User: Which surface of the target does this binder cover?

Model: The target is eukaryotic 60S ribosomal protein L31. The 91-residue minibinder lays its second and third helices across a lysine-rich surface of strands, neighbouring helices and loops. All structures and effects here are computed predictions, with no experimental confirmation.

User: The target sequence is: MVKGTVKKQKKTLKPVTKFITINLSKLTHKVCYKRKAPRAIKEIRSIAGKLMHTKDVRLDVKLNKFIWSKGVRNPPKRVRVKLERKRNEDEDSKEKMYTIVEHVMVDSYKGLVNECEANE

The starting binder is: GLEGYDYSSIDNLMKIANLGKEALEKAEEVKEEEGYSEEYKSLLNEANRYFQIAEDEFFDIEDKVPDEEGDEFNEKIIDGQIELFDLLEEQ

Modelled complex:
């Protein structure tokens, strides 16, 4: 019997920081011009949520400005971001952790590896 | 590894992505046998480099790749990256 991929499930989340490069061009390819920048934002949030295993994903203002910088029709083709998972202060919140996504300005994306750093 | 690969071919970039996934599979086996050894860390770094190379070179040819093949490639890379980071967080 051949089984497909078995995904590991992490039972507890810790604060962690990741640096990744996201290719936005293919993620917005089939979207009409008036929706490309909003779709890029949506896809960034989705990828961050999957990587950080958090439902609460918050984008920094500077990242949002970068994605919109050439208008709604022309989001950047690639973006480097810092993902930081933090504990939620609100004891009543159902979400124990949230993720902040910040823009990392780079001169070139070629050769940049994705990174993961454990925090406290 | 990658000597001789033609990076202008989506089929070869898929093979490189598969090498990354294979390195992750080997890493899981090494973890079960040796724990978080230096070989384990080396395999995770190897996978990371394979995914990075495949993604960088895909960006250079993506306009020439049919949508279905490009979507398949992107899904494989994203799935591999999620798996890689889950393993990196474990240690």
């Amino acid at each position: 019997m051949v089984k497909g991929t078995v995904k590991k499930q992490k039972k507890t989340l810790k604060p962690v920081t990741k640096f990744i490069t996201i290719n936005l061009s293919k993620l917005t390819h089939k979207v009409c011009y008036k929706r490309k920048a909003p779709r890029a934002i949506k896809e960034i949030r989705s990828i961050a949520g999957k990587l950080m295993h958090t439902k609460d994903v918050r984008l920094d203002v500077k990242l949002n400005k970068f994605i919109w910088s050439k208008g709604v029709r022309n989001p950047p083709k690639r973006v480097r971001v810092k993902l930081e998972r933090k504990r939620n202060e609100d004891e009543d919140s159902k979400e124990k952790m949230y993720t902040i996504v910040e823009h990392v300005m780079v001169d070139s994306y070629k050769g940049l590896v994705n990174e993961c750093e454990a925090n406290e | 590894g990658l000597e001789g690969y033609d990076y202008s071919s989506i089929d070869n970039l898929m093979k490189i992505a598969n090498l990354g996934k294979e390195a992750l599979e080997k890493a899981e086996e090494v973890k079960e046998e040796e724990g978080y050894s230096e070989e384990y860390k080396s395999l995770l770094n190897e996978a990371n480099r394979y995914f990075q190379i495949a993604e960088d070179e895909f960006f250079d040819i993506e306009d020439k790749v049919p949508d279905e093949e490009g979507d398949e490639f992107n899904e494989k890379i994203i799935d591999g990256q999620i798996e890689l980071f889950d393993l990196l967080e474990e240690q």

What happens with K to W at position 31?

Model: Binder K31, in helix 1, sits near the like charge of target K8. The replacement is predicted to weaken binding greatly. W31 finds no lasting partner, and the contacts do not explain the loss. The starting design remains the incumbent, the best so far, on which each step builds.

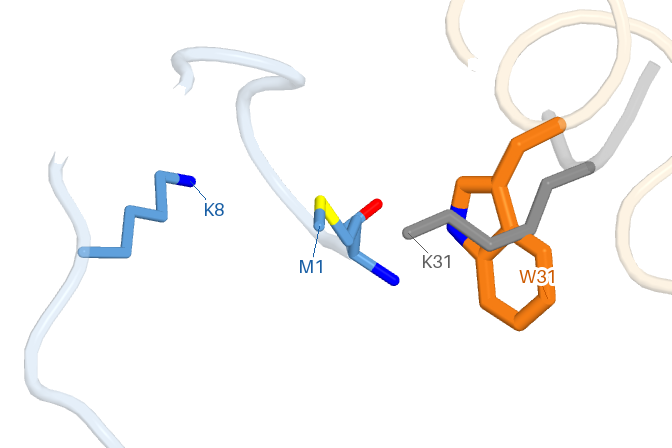
K to W at position 31 near target M1 and K8, with the old side chain gray, the new one orange and target residues blue. The close-ups each come from a single predicted structure, whose polar contacts are dashed; the text goes by what most predictions agree on, which may be fewer bonds.

User: What about E to S at position 28, E to F at 55 and I to L at 82?

Model: Binder E28 has no stable contact, E55 grazes target T21, and I82 rests against target K50 and L51. This variant is expected to be a much weaker binder. F55 meets target T21, N23 and R78, and L82 keeps the old partners, but the binder shifts and its D56 loses a salt bridge to R78. The bulky ring may be responsible, though it is not tested alone.

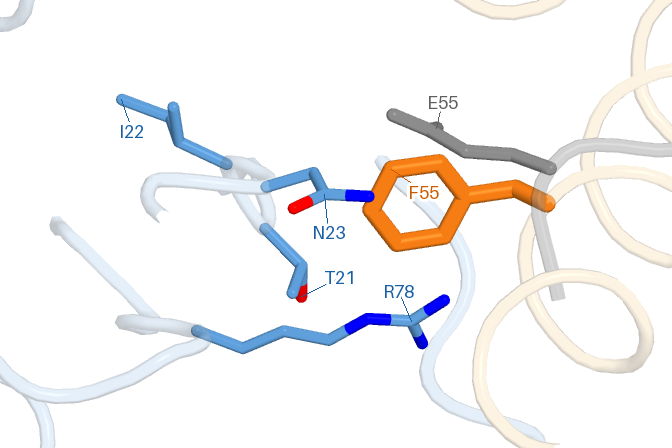
E to F at position 55, with target T21, N23 and R78.

User: And M to I at position 14, D to H at 56 and D to E at 71?

Model: Binder M14 has no regular partner. D56 pairs with target R78, touches K110 and hydrogen-bonds to the G111 backbone, while binder D71 pairs with target K30. The step is expected to reduce affinity sharply. No reliable placement emerges, so blaming the loss of D56's charge is only an inference.

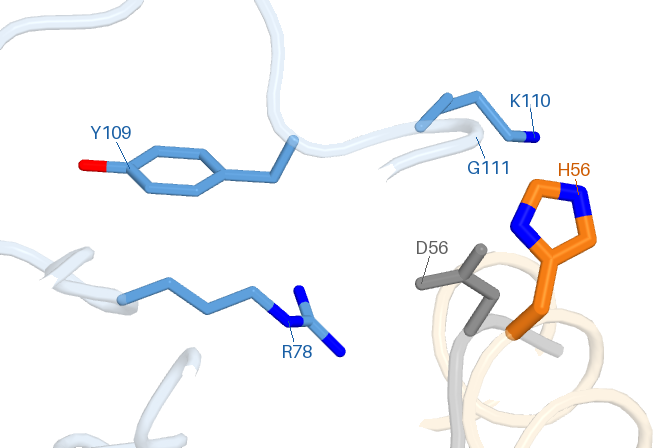
D to H at position 56, with target R78, K110 and G111.

User: What does D to E at position 71 do alone?

Model: Binder D71, in helix 3, forms a salt bridge with target K30. Predicted binding is essentially unchanged, and the incumbent stays. E71 preserves that bridge and hydrogen-bonds to target H29. Either acid seems to serve, which points to the other replacements, or the combination, in the previous step.

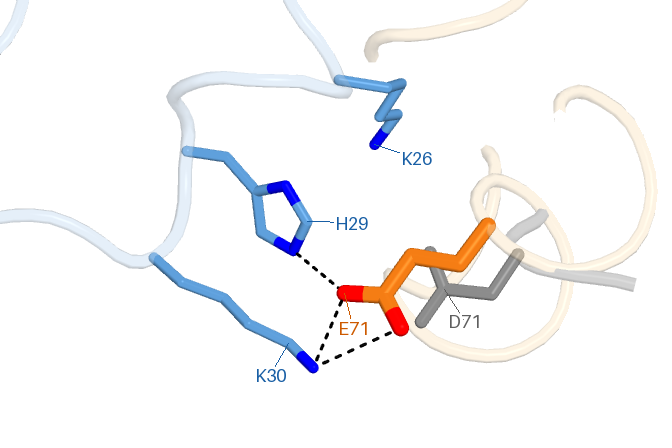
D to E at position 71, with target K26, H29 and K30.

User: How about D to W at position 56, E to N at 62 and D to Q at 67?

Model: Binder D56 bridges to target R78, E62 hydrogen-bonds to target S25, and D67 pairs with target K26 while touching K30. Together these are predicted to diminish binding. W56 lies against target R78, Y109 and K110, N62 against K26, and Q67 against K30. Binder E57 and D60 also lose their bridges to K110. Packing probably compensates poorly for charge pairing on this basic surface.

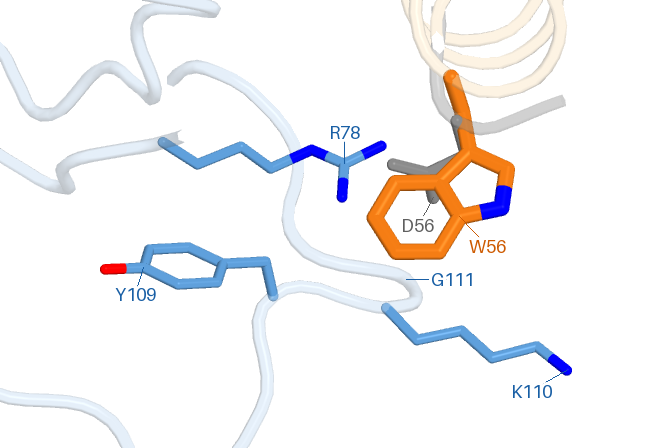
D to W at position 56, with target R78, Y109 and K110.

User: What comes of F to Y at position 85?

Model: Binder F85, in helix 3, nestles among target K18, I20, L51, N114, E115 and C116. The variant is predicted to bind more weakly. Y85 keeps those neighbours and adds hydrogen bonds to the backbone of target F19 and E115. These may not repay the cost of taking a hydroxyl out of water.

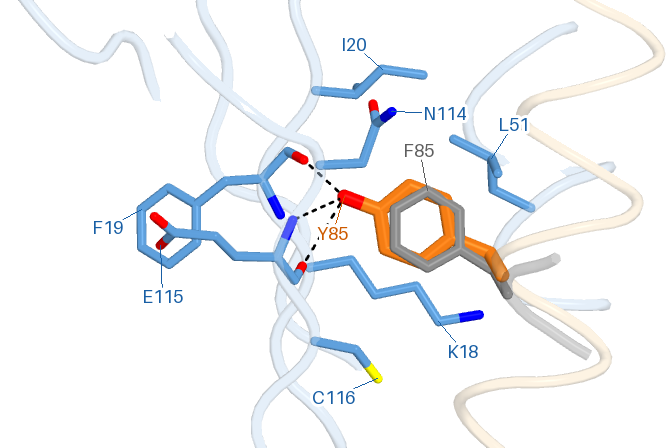
F to Y at position 85, with target F19, I20, L51 and E115.

User: And E to Q at position 28, Q to L at 52 and D to W at 56?

Model: Binder E28 has no fixed partner, Q52 lies on target G111 and V113, and D56 engages target R78, K110 and G111. A much weaker binder is expected. Q28 stays free, L52 touches target V113 and N114, and W56 lies along target K110 to L112, hydrogen-bonding to the L112 backbone. The missing R78 bridge is again a suspect, without being isolated.

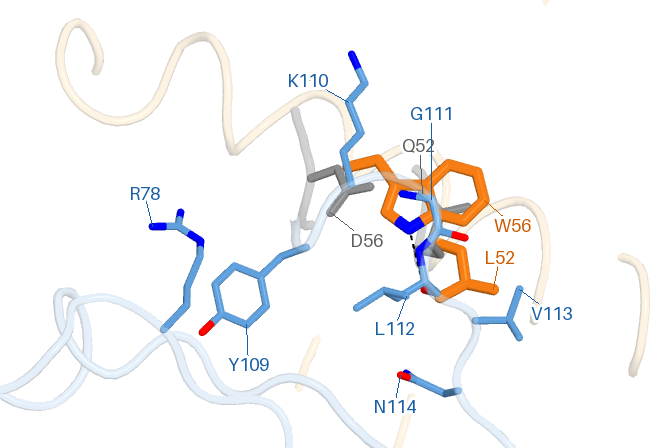
D to W at position 56 and Q to L at 52, with target R78 and Y109 through N114.

User: What about E to Q at position 62?

Model: Binder E62, in helix 2, hydrogen-bonds to target S25. This replacement is predicted to strengthen binding, and the variant becomes the incumbent. Q62 bonds to target N23 as well as S25, plausibly because an amide can both donate and accept hydrogen bonds. Target K26 also switches its salt bridge from binder D67 to D71.

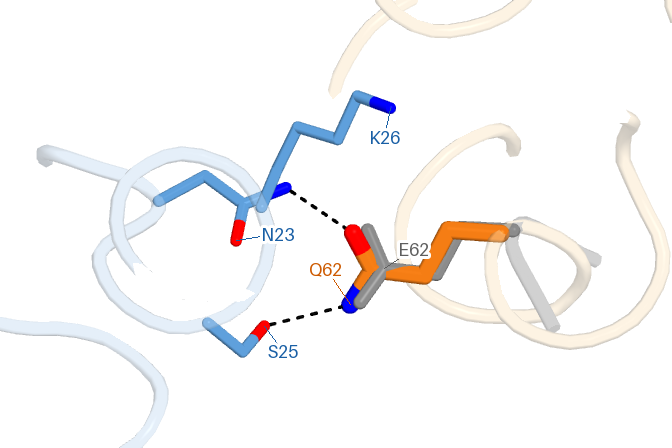
E to Q at position 62, with target N23, S25 and K26.

User: How does N to S at position 74 fare?

Model: Binder N74 leans on target K26. Expected affinity hardly moves, so N74 stays. The shorter serine only brushes K26, suggesting that this contact contributes little.

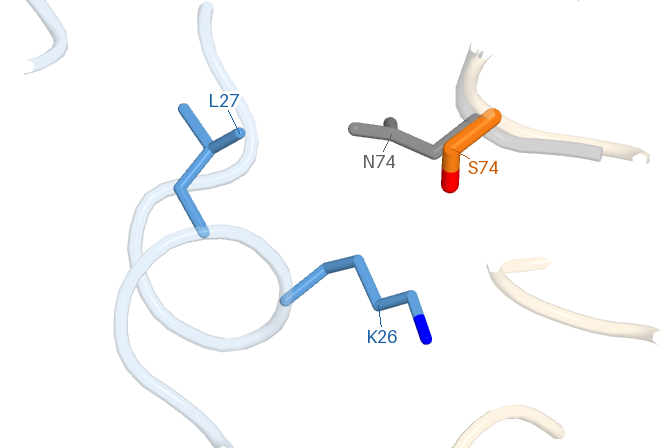
N to S at position 74, with target K26 and L27.

User: And E to D at position 55?

Model: Binder E55, in helix 2, just reaches target T21. The variant is predicted to bind about as tightly as the incumbent and is not kept. D55 gains a salt bridge to target R78, which perhaps adds little because binder D56 already pairs with that arginine.

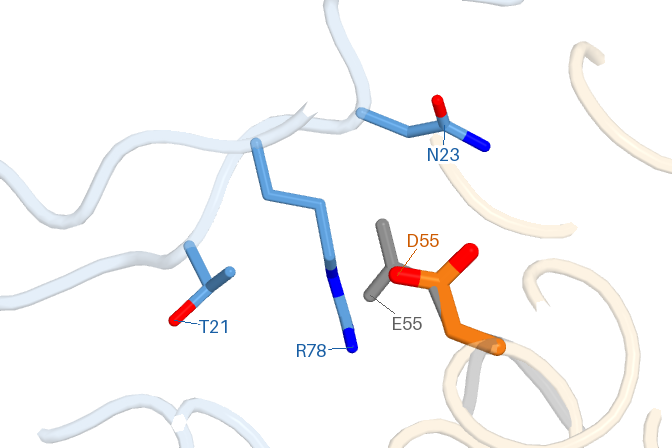
E to D at position 55, with target T21, N23 and R78.

User: What about Q to R at position 81, I to M at 82 and D to Y at 86?

Model: In binder helix 3, Q81 skims target L51 and N114, I82 contacts target K50 and L51, and D86 hydrogen-bonds to target H53. The step is predicted to leave binding much as it is, and the incumbent holds. R81 settles against L51 and N114, M82 touches L51, and Y86 has no lasting contact. Gains and losses may cancel.

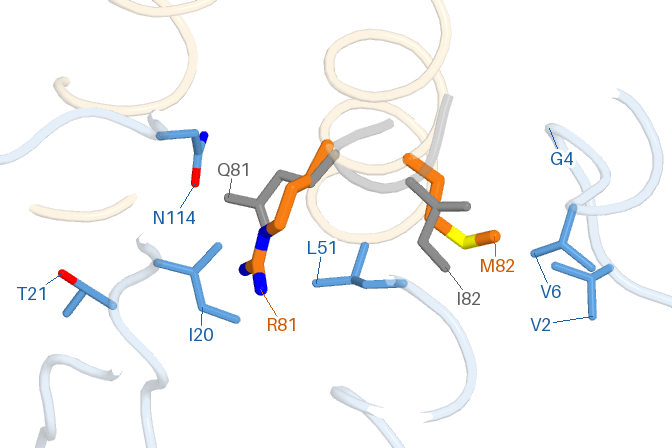
I to M at position 82 and Q to R at 81, with target I20, L51 and N114.

User: What follows from Q to G at position 52, D to E at 60 and F to K at 85?

Model: Binder Q52 touches target G111 and V113, D60 pairs with target K110, and F85 covers the patch around target I20 and L51. The set is predicted to diminish binding severely. The binder cannot be placed with confidence. A charge on that greasy patch, or a helix loosened by glycine, could be the cause.

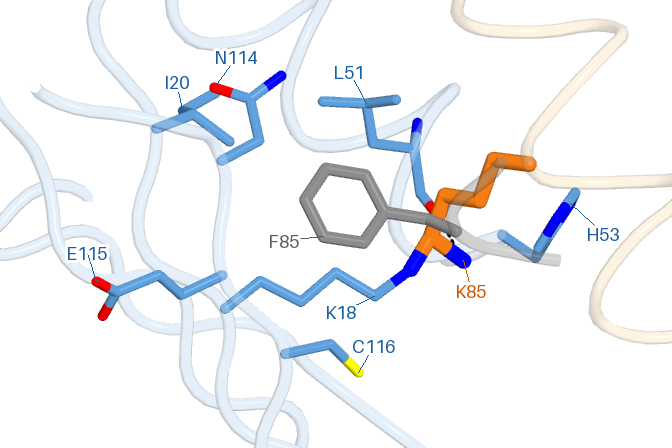
F to K at position 85, with target K18, I20, L51 and C116.

User: And K to A at position 31?

Model: In the incumbent, binder K31 lies near target K7, another positive charge. No real change in affinity is expected, and K31 stays. A31 makes no persistent contact. The lysine thus seems dispensable, so the earlier loss probably reflects something particular to tryptophan.

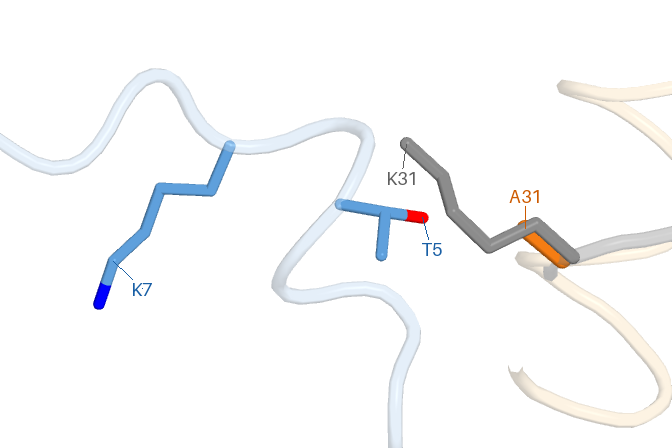
K to A at position 31, with target T5 and K7.

User: How about Q to F at position 52, E to H at 55 and E to Q at 89?

Model: Binder Q52 rests on target G111 and V113, and E55 grazes target T21. Binder E89 touches target V16 and bridges to K18 and R85. This variant is predicted to bind far more weakly. F52 covers target G111 to V113 and H55 meets target T21 and N23, but Q89 scarcely reaches its former partners. The lost salt bridges are a plausible contributor.

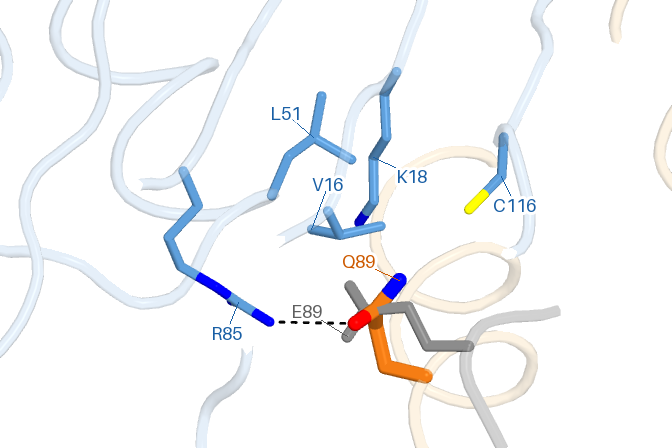
E to Q at position 89, with target V16, K18 and R85.

User: What does Q to I at position 62 do?

Model: Binder Q62 hydrogen-bonds to target N23 and S25. The replacement is expected to reduce affinity greatly. There is no dependable bound arrangement to inspect, but isoleucine's side chain cannot make those bonds, which suggests that the site needs a polar partner.

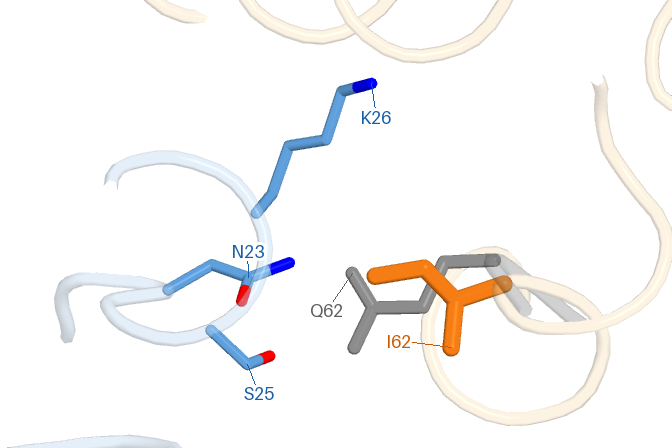
Q to I at position 62, laid onto the earlier design's pose, with target N23, S25 and K26.

User: And R to M at position 49, F to D at 58 and D to N at 71?

Model: Binder R49 touches target V113, F58 lies against target K26, and D71 bridges to target K26 and K30. The combination is predicted to weaken binding drastically. None of the new residues holds a contact, the binder shifts, and its D56 parts from target R78. Losing both packing and charge around K26 may unseat it.

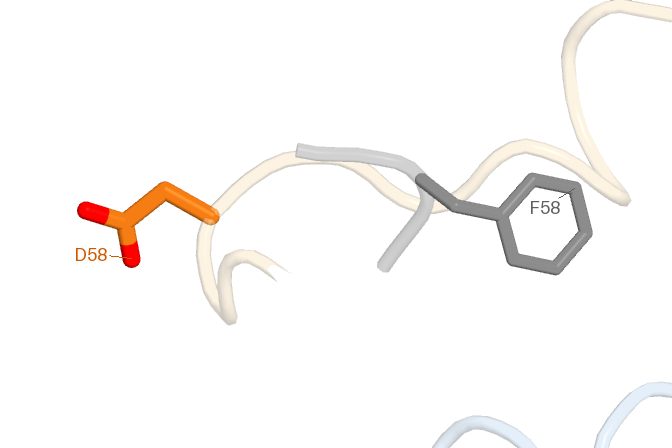
F to D at position 58, with the old binder laid onto the new pose and no target residue near enough to draw.

User: What about Y to F at position 36, Q to V at 52 and G to L at 80?

Model: Binder Y36, in a loop, and G80, in helix 3, have no consistent target contact, while Q52 lies on target G111 and V113. The step is predicted to boost binding, and all three replacements join the incumbent. V52 also reaches target L112, and binder N48 engages target N114 more fully. F36 and L80 stay off the interface. Valine may suit this nonpolar stretch of loop, and leucine may steady its helix, but the credit cannot be divided.

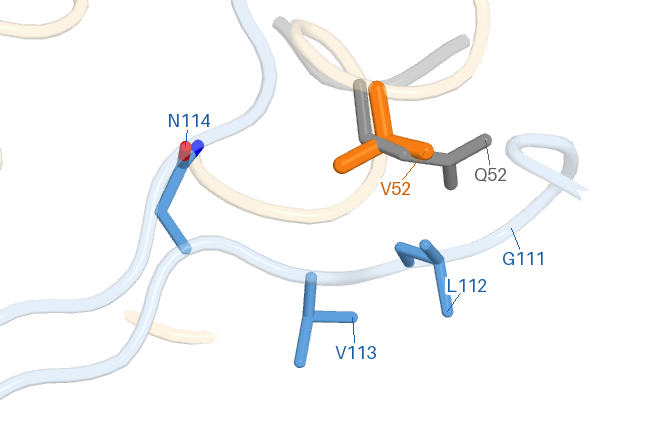
Q to V at position 52, with target G111 through N114.

User: And N to T at position 48, D to Q at 60 and E to Q at 89?

Model: Binder N48 hydrogen-bonds to target N114, D60 pairs with target K110, and E89 pairs with target K18 and R85. The result is expected to be a far weaker binder and is not kept. T48 touches target V113, Q60 has no steady partner, and Q89 only hydrogen-bonds to K18. Neutralizing the acids probably hurts, though losing N48 may matter too.

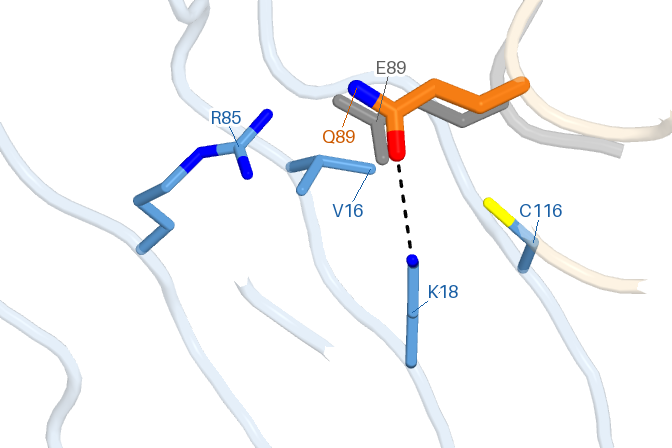
E to Q at position 89, with target V16, K18, R85 and C116.

User: Which design is best overall?

Model: It carries E to Q at position 62, Y to F at 36, Q to V at 52 and G to L at 80, and is predicted to bind far more tightly than the start. Its sequence is: GLEGYDYSSIDNLMKIANLGKEALEKAEEVKEEEGFSEEYKSLLNEANRYFVIAEDEFFDIQDKVPDEEGDEFNEKIIDLQIELFDLLEEQ

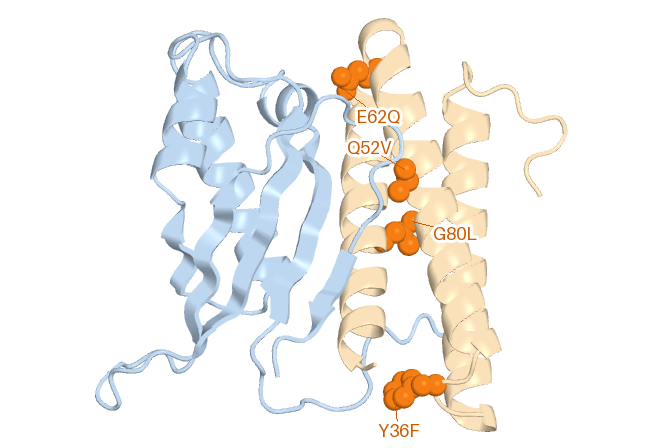
The whole final complex, with the target pale blue, the binder pale orange and side chains that differ from the start as orange spheres.

User: What does this target want from a binder?

Model: The predictions favor acids facing its basic residues: binder D56 at target R78, E57 and D60 at K110, D71 at K26 and K30, and E89 at K18 and R85. The evidence comes from contacts and combined replacements, so each acid's share is uncertain.

They also favor glutamine at binder position 62 for target N23 and S25, and phenylalanine at 85 for the patch around target I20 and L51, both supported by single replacements. Less directly, they favor binder N48 beside target N114, a compact nonpolar V52 on the adjoining loop, and F58 against target K26.

They argue against removing those acids, and against isoleucine at binder position 62, tyrosine or probably a charge at 85, and tryptophan at 31. An extra hydrogen bond or salt bridge is not always expected to enhance affinity, as binder Y85 and D55 show.